# Side-chain swaps in an antibody against a DUF4279 protein

A tyrosine near the target's C-terminus marks this site, sharing a strand with several acidic residues, while a separate loop offers hydrophobic and basic side chains. The target is a Streptomyces DUF4279 domain-containing protein, and the binder is an antibody Fv. All structures and outcomes here are computed; none comes from an assay.

Target: MIEIAQITSLLGIDPDRTVAVGQVPSGSVLRKPASRNTWQIIESGDDSADVDEMLRRICGRLGPVREEIRSLRNAGCEVMVSVIQYLAAADRTGPGFSMDSATLEFISFVGAELDVDQYVIE

Starting design: VH: EVQLQESGPGLVKPSETLSLTCTVSGFKVKFRTLSWVRQPPGKGLEWLGVMNSNDDTVYNSVFKSRLTISKDNSKNQVSLKLSSVTAADTAVYYCARLAEFLNFYPYWGQGTLVTVSS VL: DIVLTQSPDSLAVSLGERATINCRASESLELDGTILLHWFQQKPGQPPKLLIYRGSKRMSGIPDRFSGSGSRTDFTLTISSLQAEDVAVYYCHQTKSGVQTFGGGTKVEIK

Structure prediction before any mutation:
Amino acid sequence: MIEIAQITSLLGIDPDRTVAVGQVPSGSVLRKPASRNTWQIIESGDDSADVDEMLRRICGRLGPVREEIRSLRNAGCEVMVSVIQYLAAADRTGPGFSMDSATLEFISFVGAELDVDQYVIE
Amino acid sequence: EVQLQESGPGLVKPSETLSLTCTVSGFKVKFRTLSWVRQPPGKGLEWLGVMNSNDDTVYNSVFKSRLTISKDNSKNQVSLKLSSVTAADTAVYYCARLAEFLNFYPYWGQGTLVTVSS
Amino acid sequence: DIVLTQSPDSLAVSLGERATINCRASESLELDGTILLHWFQQKPGQPPKLLIYRGSKRMSGIPDRFSGSGSRTDFTLTISSLQAEDVAVYYCHQTKSGVQTFGGGTKVEIK
Repeated sequence: MIEIAQITSLLGIDPDRTVAVGQVPSGSVLRKPASRNTWQIIESGDDSADVDEMLRRICGRLGPVREEIRSLRNAGCEVMVSVIQYLAAADRTGPGFSMDSATLEFISFVGAELDVDQYVIE
Repeated sequence: EVQLQESGPGLVKPSETLSLTCTVSGFKVKFRTLSWVRQPPGKGLEWLGVMNSNDDTVYNSVFKSRLTISKDNSKNQVSLKLSSVTAADTAVYYCARLAEFLNFYPYWGQGTLVTVSS
Repeated sequence: DIVLTQSPDSLAVSLGERATINCRASESLELDGTILLHWFQQKPGQPPKLLIYRGSKRMSGIPDRFSGSGSRTDFTLTISSLQAEDVAVYYCHQTKSGVQTFGGGTKVEIK
């Protein structure tokens, strides 16, 4: 519905990753052209990375345009924050992460859903 | 805790449509990729199809004309329909969840047996 | 669709001995430097259990007697010292193509 270029223009921020309708997403298990546009900001780290810090970085990048993001959500875009953790078997204490109040306020303001996905792998 | 549970009628008459539901907890189907796999008694695993978070699907070529995968995000469910069934469709049916971006299936339901018999 | 051919169909191995299971693919299972071949163990009345992912990586909790090797079209699952609890059917599985096929299975028994 809304074009990727329109999102970039509205936010004034270059995305870290995009997938346009008709493109086969990199790393997709389906190996099939996408049926939806996707626009993403990504923070990532190694085994020592702090999820709270990465969330703060995302909020720092997107906070100035929170009104514009909210307008995209009100126009029918889905807004989501996804946390993905790959945990070593030796790290069995059940790692957690925290979010500060500014991060929570941002997520709420833009109407984002928060999704957390954790895997215990070698 | 990630859990998947298949449910369905147990018995289906030939030529009718087999309908199964995979109800999940510990994650939302809206954000995940799930596959259906079956196993006829005494036989090997047969992959049936997959649906991703964008509702895109790929089906096994053998079953493509009879197979539909759908989801209901509000109920946190993924469903399978297989039309025009025969005795060859008697199997244990599993749903499985992809480890997103790693492209393998670590999470499986316990399976549900469907018997096609008159 | 990618065909996965497992051999042998069944295998009887003495306790403590090596079990070797082969899987051959009809085309390369490598994509962008990643092997997309996985191994499952299945015991009677249970769902498949993932043992090895991406050719050689063990899932958390899998004993180190299980190892995977191979590249391109030829892959091997090895159980270095077979134990009683390893009696099961083993399947290779690929996620390189959108149609994500399984091998025919290899039944492992105690001799």

Numbering is sequential along each chain, not by an antibody scheme. Binder residues are marked heavy-chain or light-chain, and unmarked residues are the target's. Each mutant is built on the working design, the best so far, and only swaps that improve on it carry forward.

## Heavy-chain aspartate 56 to lysine; light-chain tyrosine 53 to lysine, glutamine 100 to leucine

Heavy-chain Asp56 hydrogen-bonds to Ser35, light-chain Tyr53 grazes Ile121 and Glu122, and light-chain Gln100 rests on Val29. Next to the starting design, this mutant is predicted to bind far worse. The model cannot place it reliably, so contacts offer no explanation.

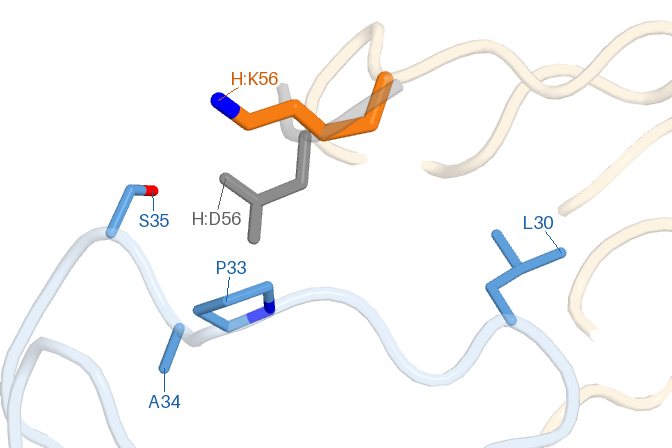
Heavy-chain aspartate 56 to lysine near Ala34 and Ser35, with the old side chain gray, the new orange and target residues blue. Each close-up shows one of several predicted models, with close polar atoms joined by dashes; only those that persist from model to model count as bonds in the text.

## Heavy-chain arginine 32 to tyrosine, valine 58 to leucine; light-chain threonine 95 to isoleucine

Heavy-chain Arg32 forms salt bridges with Asp115 and Asp117, heavy-chain Val58 meets Leu30 and Lys32, and light-chain Thr95 touches Val29 while its backbone bonds to Arg31. The modelled complex is likely tighter, and this mutant becomes the working design.

The tyrosine lies against both aspartates and hydrogen-bonds to Asp115. Leucine and isoleucine keep their predecessors' contacts. Burying more nonpolar surface may help, though no swap can be credited alone.

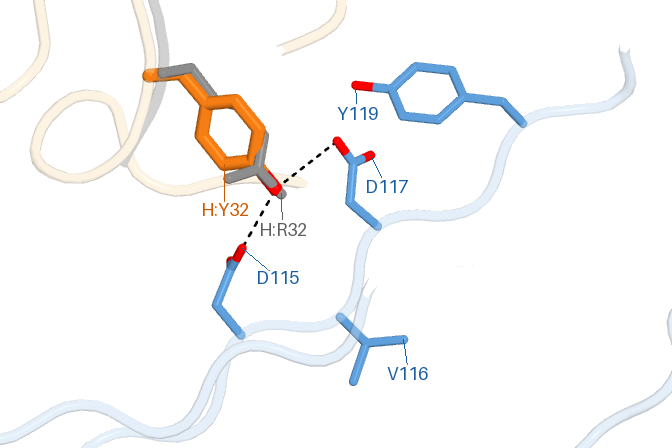
Heavy-chain arginine 32 to tyrosine beside Asp115 and Asp117.

## Heavy-chain asparagine 52 to aspartate, glutamate 100 to proline; light-chain valine 99 to proline

Heavy-chain Asn52 contacts Leu30, heavy-chain Glu100 skims Tyr86 and Tyr119, and light-chain Val99 has no lasting target contact. The computed result for binding is a gain over the working design, so all three carry forward.

The aspartate stays on Leu30, and light-chain Pro99 remains unengaged. Heavy-chain Pro100 settles against Ile84 and Tyr119, its backbone hydrogen-bonding to Tyr86, which heavy-chain Phe104 now reaches too. Proline may stiffen CDR-H3 in a shape suited to this hydrophobic patch.

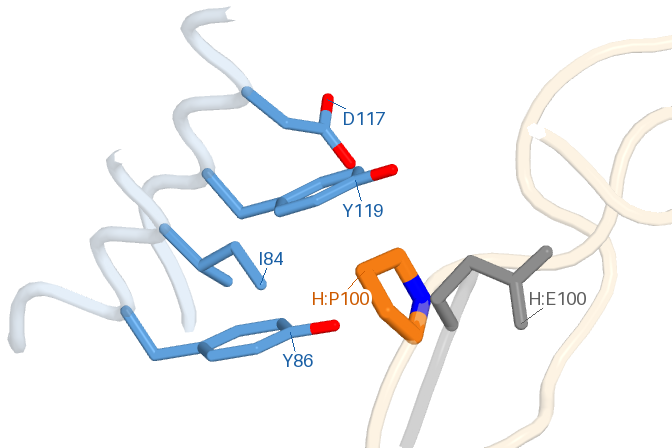
Heavy-chain glutamate 100 to proline among Ile84, Tyr86 and Tyr119.

## Heavy-chain leucine 102 to tyrosine; light-chain leucine 31 to tyrosine, leucine 36 to tryptophan

Heavy-chain Leu102 lies on Tyr86, and both light-chain leucines brush Arg31. So, mutant versus working design: predicted binding is about the same, and the swaps are dropped.

Heavy-chain Tyr102 adds Ile121, but the light-chain rings gain nothing, and hydrogen bonds to Gly27 and Arg31 disappear elsewhere. Gains and losses may cancel.

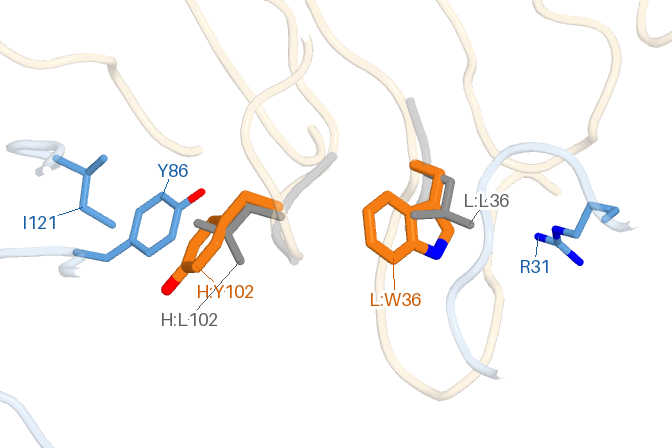
Heavy-chain leucine 102 to tyrosine and light-chain leucine 36 to tryptophan, with Arg31, Tyr86 and Ile121.

## Heavy-chain valine 50 to isoleucine, arginine 97 to leucine; light-chain serine 97 to aspartate

Heavy-chain Val50 touches Leu30, heavy-chain Arg97 pairs with Asp117 and hydrogen-bonds to Tyr119, and light-chain Ser97 grazes Val29 and Arg31. With these swaps in place, predicted engagement is far worse than by the working design.

Isoleucine retains Leu30, but leucine scarcely reaches Tyr119, and aspartate only brushes Arg31. Losing the arginine's salt bridge and hydrogen bond is the likeliest cost.

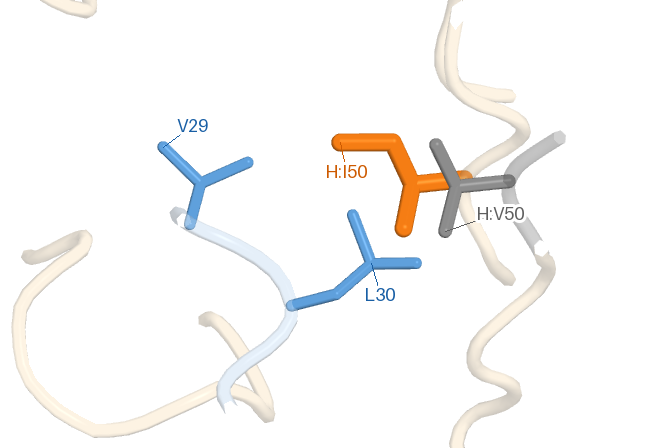
Heavy-chain valine 50 to isoleucine beside Val29 and Leu30.

## Heavy-chain tyrosine 32 to arginine, leucine 58 to valine; light-chain isoleucine 95 to threonine

These reversions replace the tyrosine on Asp115 and Asp117, the leucine on Leu30 and Lys32, and the isoleucine on Val29. Next to the working design, the mutant is expected to bind far worse.

The arginine's salt bridges return, but heavy-chain Lys28 loses its bridge to Glu113, and heavy-chain Phe104 leaves Tyr86. The less polar trio is again preferred, perhaps because the restored bridges cannot repay the cost of stripping water from their charges.

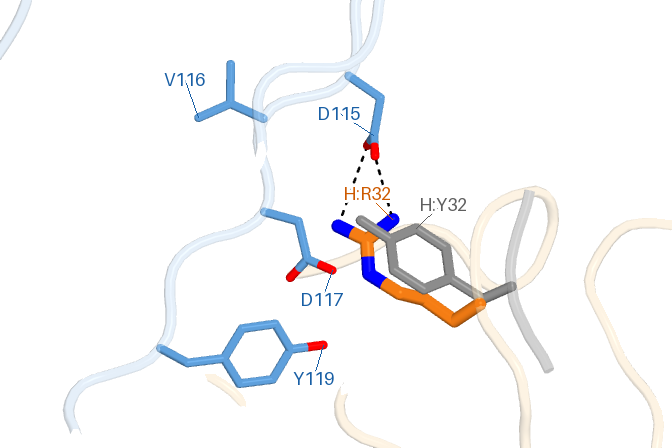
Heavy-chain tyrosine 32 to arginine beside Asp115 and Asp117.

## Heavy-chain tyrosine 32 to arginine, proline 100 to glutamate; light-chain isoleucine 95 to threonine

The tyrosine covers the target's aspartate pair, the proline meets Ile84, Tyr86 and Tyr119, and the isoleucine touches Val29. The modelled complex is likely far looser than the working design's.

Arginine bridges both aspartates, but glutamate offers only a backbone bond to Tyr119, and threonine loses Val29. Poorer packing on both hydrophobic patches probably contributes.

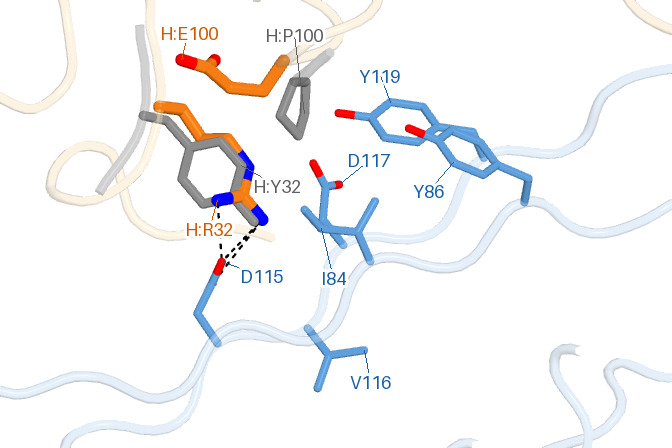
Heavy-chain tyrosine 32 to arginine and proline 100 to glutamate, with Ile84, Tyr86, Asp115 and Asp117.

## Heavy-chain phenylalanine 31 to asparagine, aspartate 52 to glycine, asparagine 103 to threonine

Heavy-chain Phe31 spans Met80, Glu113 and Asp115, and heavy-chain Asp52 meets Leu30. Heavy-chain Asn103 touches Val29 and bonds to Gly27's backbone. For binding, the computed result is a large loss.

The new asparagine keeps only Met80, glycine hardly reaches Leu30, and threonine holds Val29 without the Gly27 bond. The smaller side chains probably leave gaps.

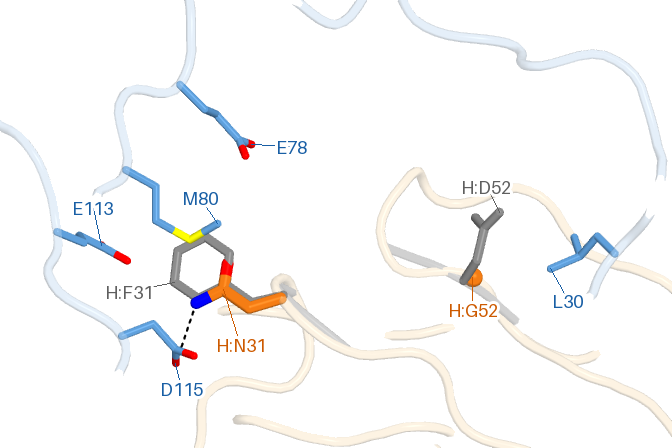
Heavy-chain phenylalanine 31 to asparagine and aspartate 52 to glycine, with Leu30, Met80 and Glu113.

## Heavy-chain threonine 57 to histidine, leucine 102 to methionine, proline 106 to aspartate

The threonine's backbone bonds to Lys32, the leucine rests on Tyr86, and the proline on Tyr119. Mutant versus working design: the mutant's predicted binding is far weaker.

Each replacement keeps its partner, while heavy-chain Asn103 loses its Gly27 bond and heavy-chain Phe104 leaves Tyr86. Removing proline may loosen CDR-H3, but the contacts do not explain so large a drop.

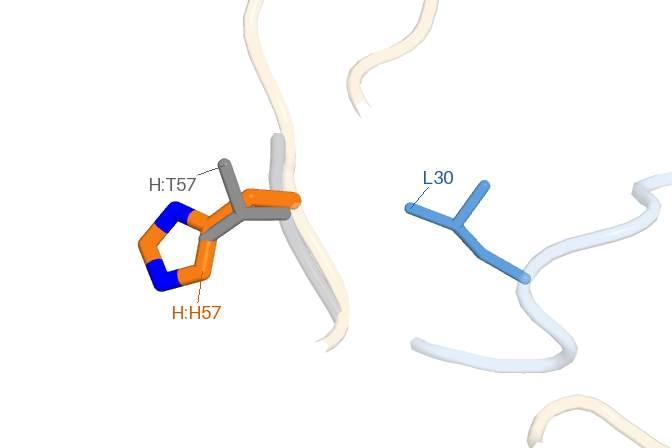
Heavy-chain threonine 57 to histidine near Leu30.

## Heavy-chain proline 100 to threonine, leucine 102 to glycine; light-chain glycine 98 to serine

Heavy-chain Pro100 meets Ile84, Tyr86 and Tyr119, heavy-chain Leu102 covers Tyr86, and light-chain Gly98 skims Val29 through Arg31. With these swaps, modelled engagement of the target is far worse.

Threonine keeps Ile84 and bonds to Tyr86, Asp117 and Tyr119, but glycine nearly abandons Tyr86, and serine finds no steady partner. Extra hydrogen bonds apparently cannot replace packing and loop rigidity.

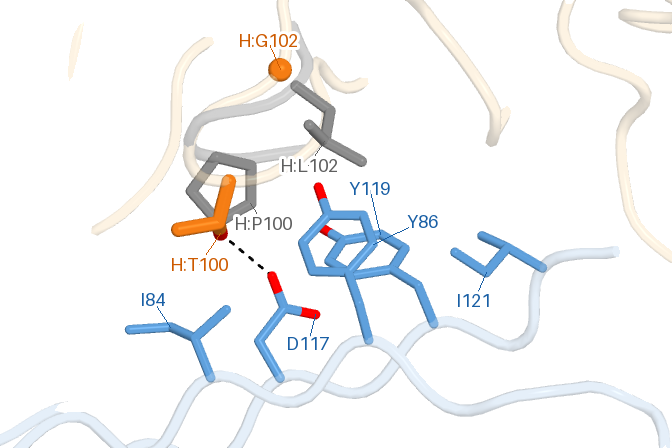
Heavy-chain proline 100 to threonine and leucine 102 to glycine, with Ile84, Tyr86 and Tyr119.

## Heavy-chain tyrosine 107 to phenylalanine; light-chain isoleucine 95 to phenylalanine, lysine 96 to glutamate

Heavy-chain Tyr107 contacts Tyr119. Both light-chain residues bond to Arg31 through their backbones, and the isoleucine also touches Val29. Next to the working design, this mutant is predicted to bind worse.

The phenylalanines retain Tyr119 and Val29, but glutamate merely grazes Val29. Both backbone bonds vanish as light-chain Ser97 takes up Arg31, suggesting an unfavorable shift of CDR-L3.

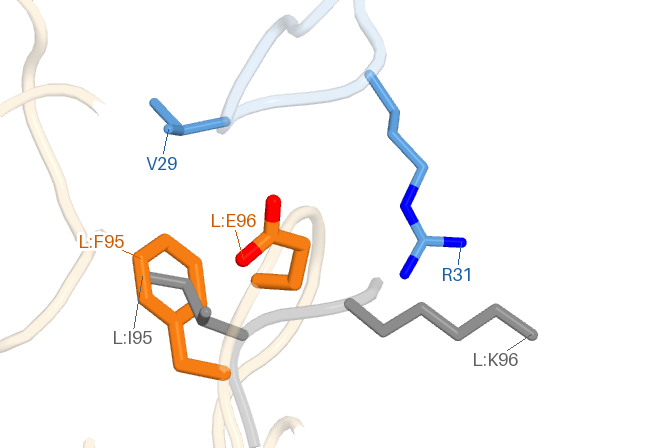
Light-chain isoleucine 95 to phenylalanine and lysine 96 to glutamate, with Val29 and Arg31.

## Heavy-chain tyrosine 32 to arginine, valine 50 to isoleucine, leucine 98 to valine

The tyrosine lies on Asp115 and Asp117, the valine on Leu30, and the leucine on Val29. The modelled complex is likely looser than the working design's.

Arginine regains its bridges and bonds to Val116's backbone, and isoleucine adds Val29. However, heavy-chain Val98 and light-chain Ile95 both lose Val29, which may add to any cost of removing the tyrosine.

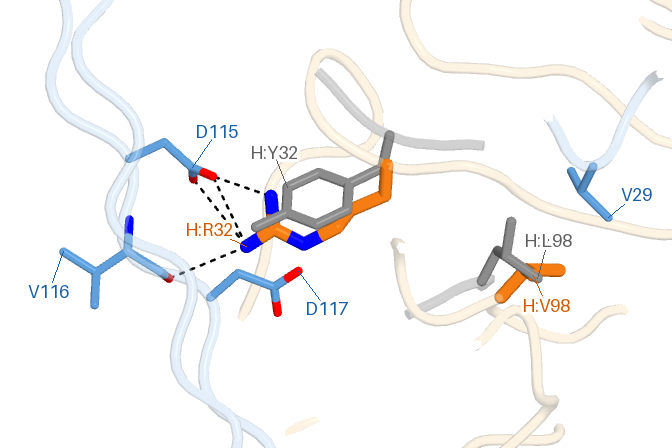
Heavy-chain tyrosine 32 to arginine and leucine 98 to valine, with Val29, Asp115 and Asp117.

## Heavy-chain asparagine 103 to phenylalanine; light-chain isoleucine 95 to proline, lysine 96 to aspartate

The asparagine bonds to Gly27 and shares Val29 with the isoleucine, while both light-chain backbones bond to Arg31. The computed result is a loss of binding relative to the working design.

Aspartate gains a salt bridge to Arg31, but phenylalanine only leans on Gly27, and proline loses the Arg31 bond and most contact with Val29. The bridge seems insufficient compensation.

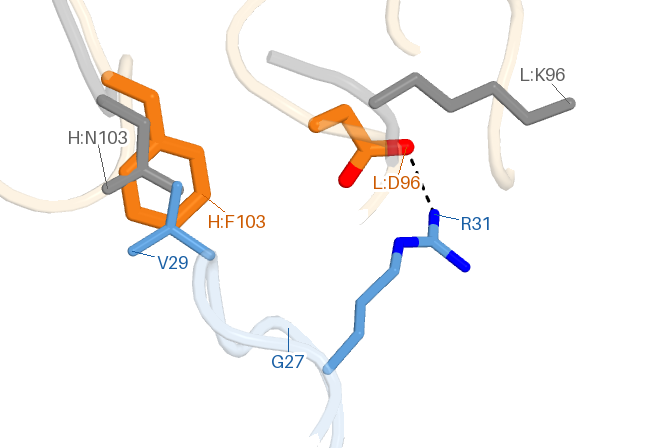
Heavy-chain asparagine 103 to phenylalanine and light-chain lysine 96 to aspartate, with Gly27, Val29 and Arg31.

## Heavy-chain aspartate 55 to glycine, phenylalanine 101 to leucine; light-chain methionine 59 to leucine

Heavy-chain Asp55 has no stable target partner, heavy-chain Phe101 sits on Ile84, and light-chain Met59 brushes Glu122. So, mutant versus working design: the mutant is predicted to bind tighter, and all three swaps carry forward.

Glycine stays unengaged, heavy-chain Leu101 keeps Ile84, and light-chain Leu59 skims Val120 through Glu122. The benefit may be indirect: heavy-chain Phe104 gains Tyr119, and light-chain Ser60 forms a backbone-to-backbone hydrogen bond with Val120.

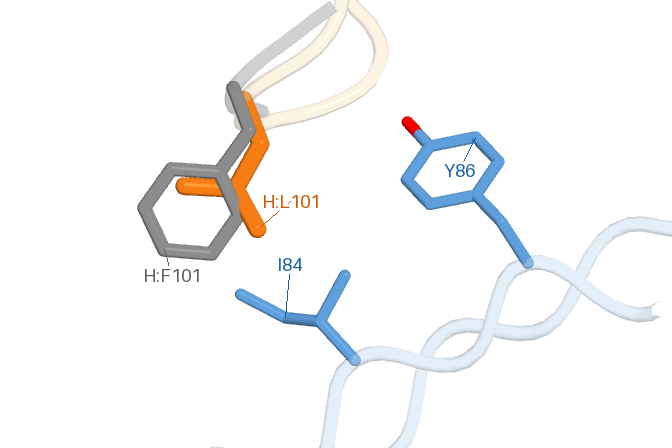
Heavy-chain phenylalanine 101 to leucine beside Ile84 and Tyr86.

## Heavy-chain lysine 30 to tyrosine, arginine 97 to asparagine; light-chain lysine 96 to asparagine

Heavy-chain Lys30 and Arg97 form salt bridges with Glu113 and Asp117 respectively, and light-chain Lys96's backbone bonds to Arg31. With these swaps in place, predicted engagement is far worse.

No dependable arrangement of the complex emerges. Removing positive charges that face the acidic strand is a plausible but unconfirmed cause.

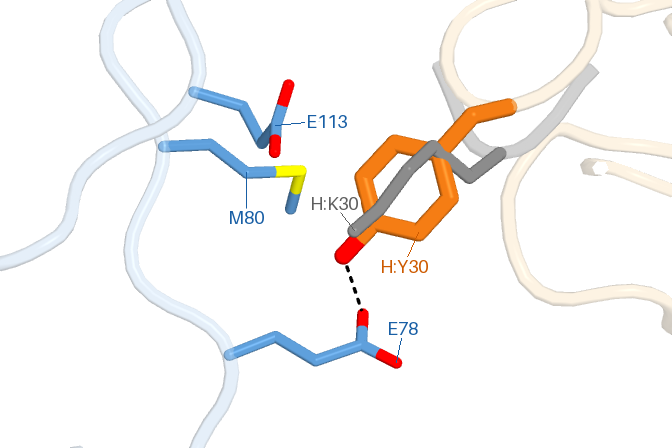
Heavy-chain lysine 30 to tyrosine near Glu78, Met80 and Glu113.

## Heavy-chain threonine 57 to tyrosine, alanine 99 to arginine; light-chain leucine 31 to glutamate

The threonine's backbone bonds to Lys32, the alanine sits against Tyr119, and the leucine grazes Arg31. Next to the working design, the mutant is expected to bind far worse.

Both heavy-chain contacts persist, and glutamate forms a salt bridge with Arg31. Yet heavy-chain Pro100 loses Ile84 and Tyr86, and heavy-chain Leu58 loses Leu30. The bulky replacements may displace their neighbors.

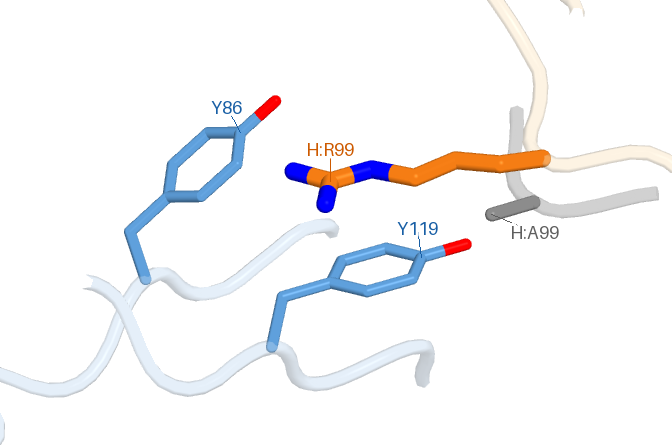
Heavy-chain alanine 99 to arginine beside Tyr86 and Tyr119.

## Heavy-chain tyrosine 32 to arginine, proline 100 to lysine; light-chain serine 60 to asparagine

The tyrosine covers Asp115 and Asp117, the proline meets Ile84 and Tyr86, and the serine pairs backbones with Val120. The modelled complex is likely far looser than the working design's.

Arginine bridges the aspartates and lysine keeps proline's contacts, but asparagine touches Val120 and Ile121 without the backbone bond. Heavy-chain Phe104 leaves both target tyrosines, possibly because CDR-H3 is less constrained.

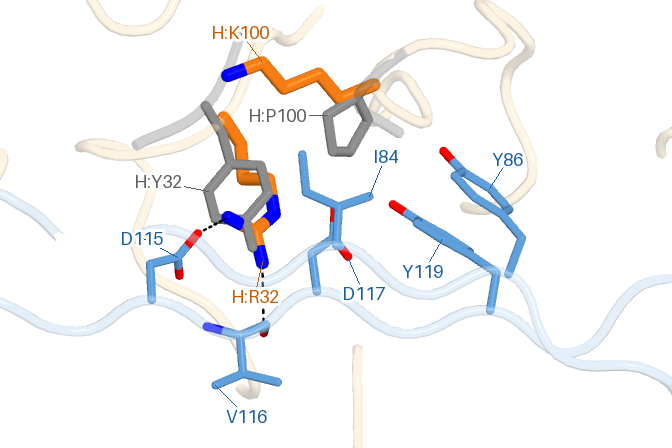
Heavy-chain proline 100 to lysine and tyrosine 32 to arginine, with Ile84, Tyr86, Asp115 and Asp117.

## The final design and the target's preferences

The best design overall: VH: EVQLQESGPGLVKPSETLSLTCTVSGFKVKFYTLSWVRQPPGKGLEWLGVMDSNGDTLYNSVFKSRLTISKDNSKNQVSLKLSSVTAADTAVYYCARLAPLLNFYPYWGQGTLVTVSS VL: DIVLTQSPDSLAVSLGERATINCRASESLELDGTILLHWFQQKPGQPPKLLIYRGSKRLSGIPDRFSGSGSRTDFTLTISSLQAEDVAVYYCHQIKSGPQTFGGGTKVEIK

Its predicted binding is far better than the start's. It carries heavy-chain Tyr32, Asp52, Gly55, Leu58, Pro100 and Leu101, plus light-chain Leu59, Ile95 and Pro99.

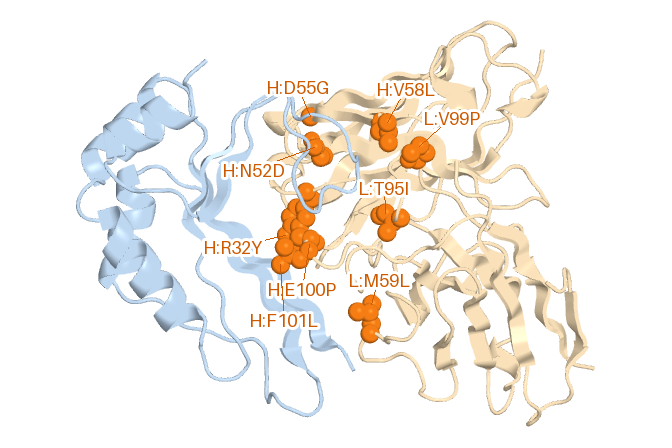
The final complex, target pale blue and binder pale orange, with side chains that differ from the start as orange spheres.

Because swaps come in groups, preferences at single positions are inferences. Along the acidic strand, the predictions favor positive charge at heavy-chain 28, 30 and 97, but aromatic rings at heavy-chain 31 and 32. Over Ile84, Tyr86 and Tyr119, they favor a firm, nonpolar CDR-H3, with small heavy-chain Ala99, prolines at heavy-chain 100 and 106, and hydrophobic side chains at heavy-chain 101, 102 and 104.

Around Val29 and Leu30, they favor aliphatic side chains at heavy-chain 50, 58 and 98 and light-chain 95. Heavy-chain Asn103's bond to Gly27 and the light-chain backbone bonds to Arg31 and Val120 appear worth preserving. The predictions discourage removing heavy-chain Arg97, crowding or loosening CDR-H3, and trading close packing for extra salt bridges.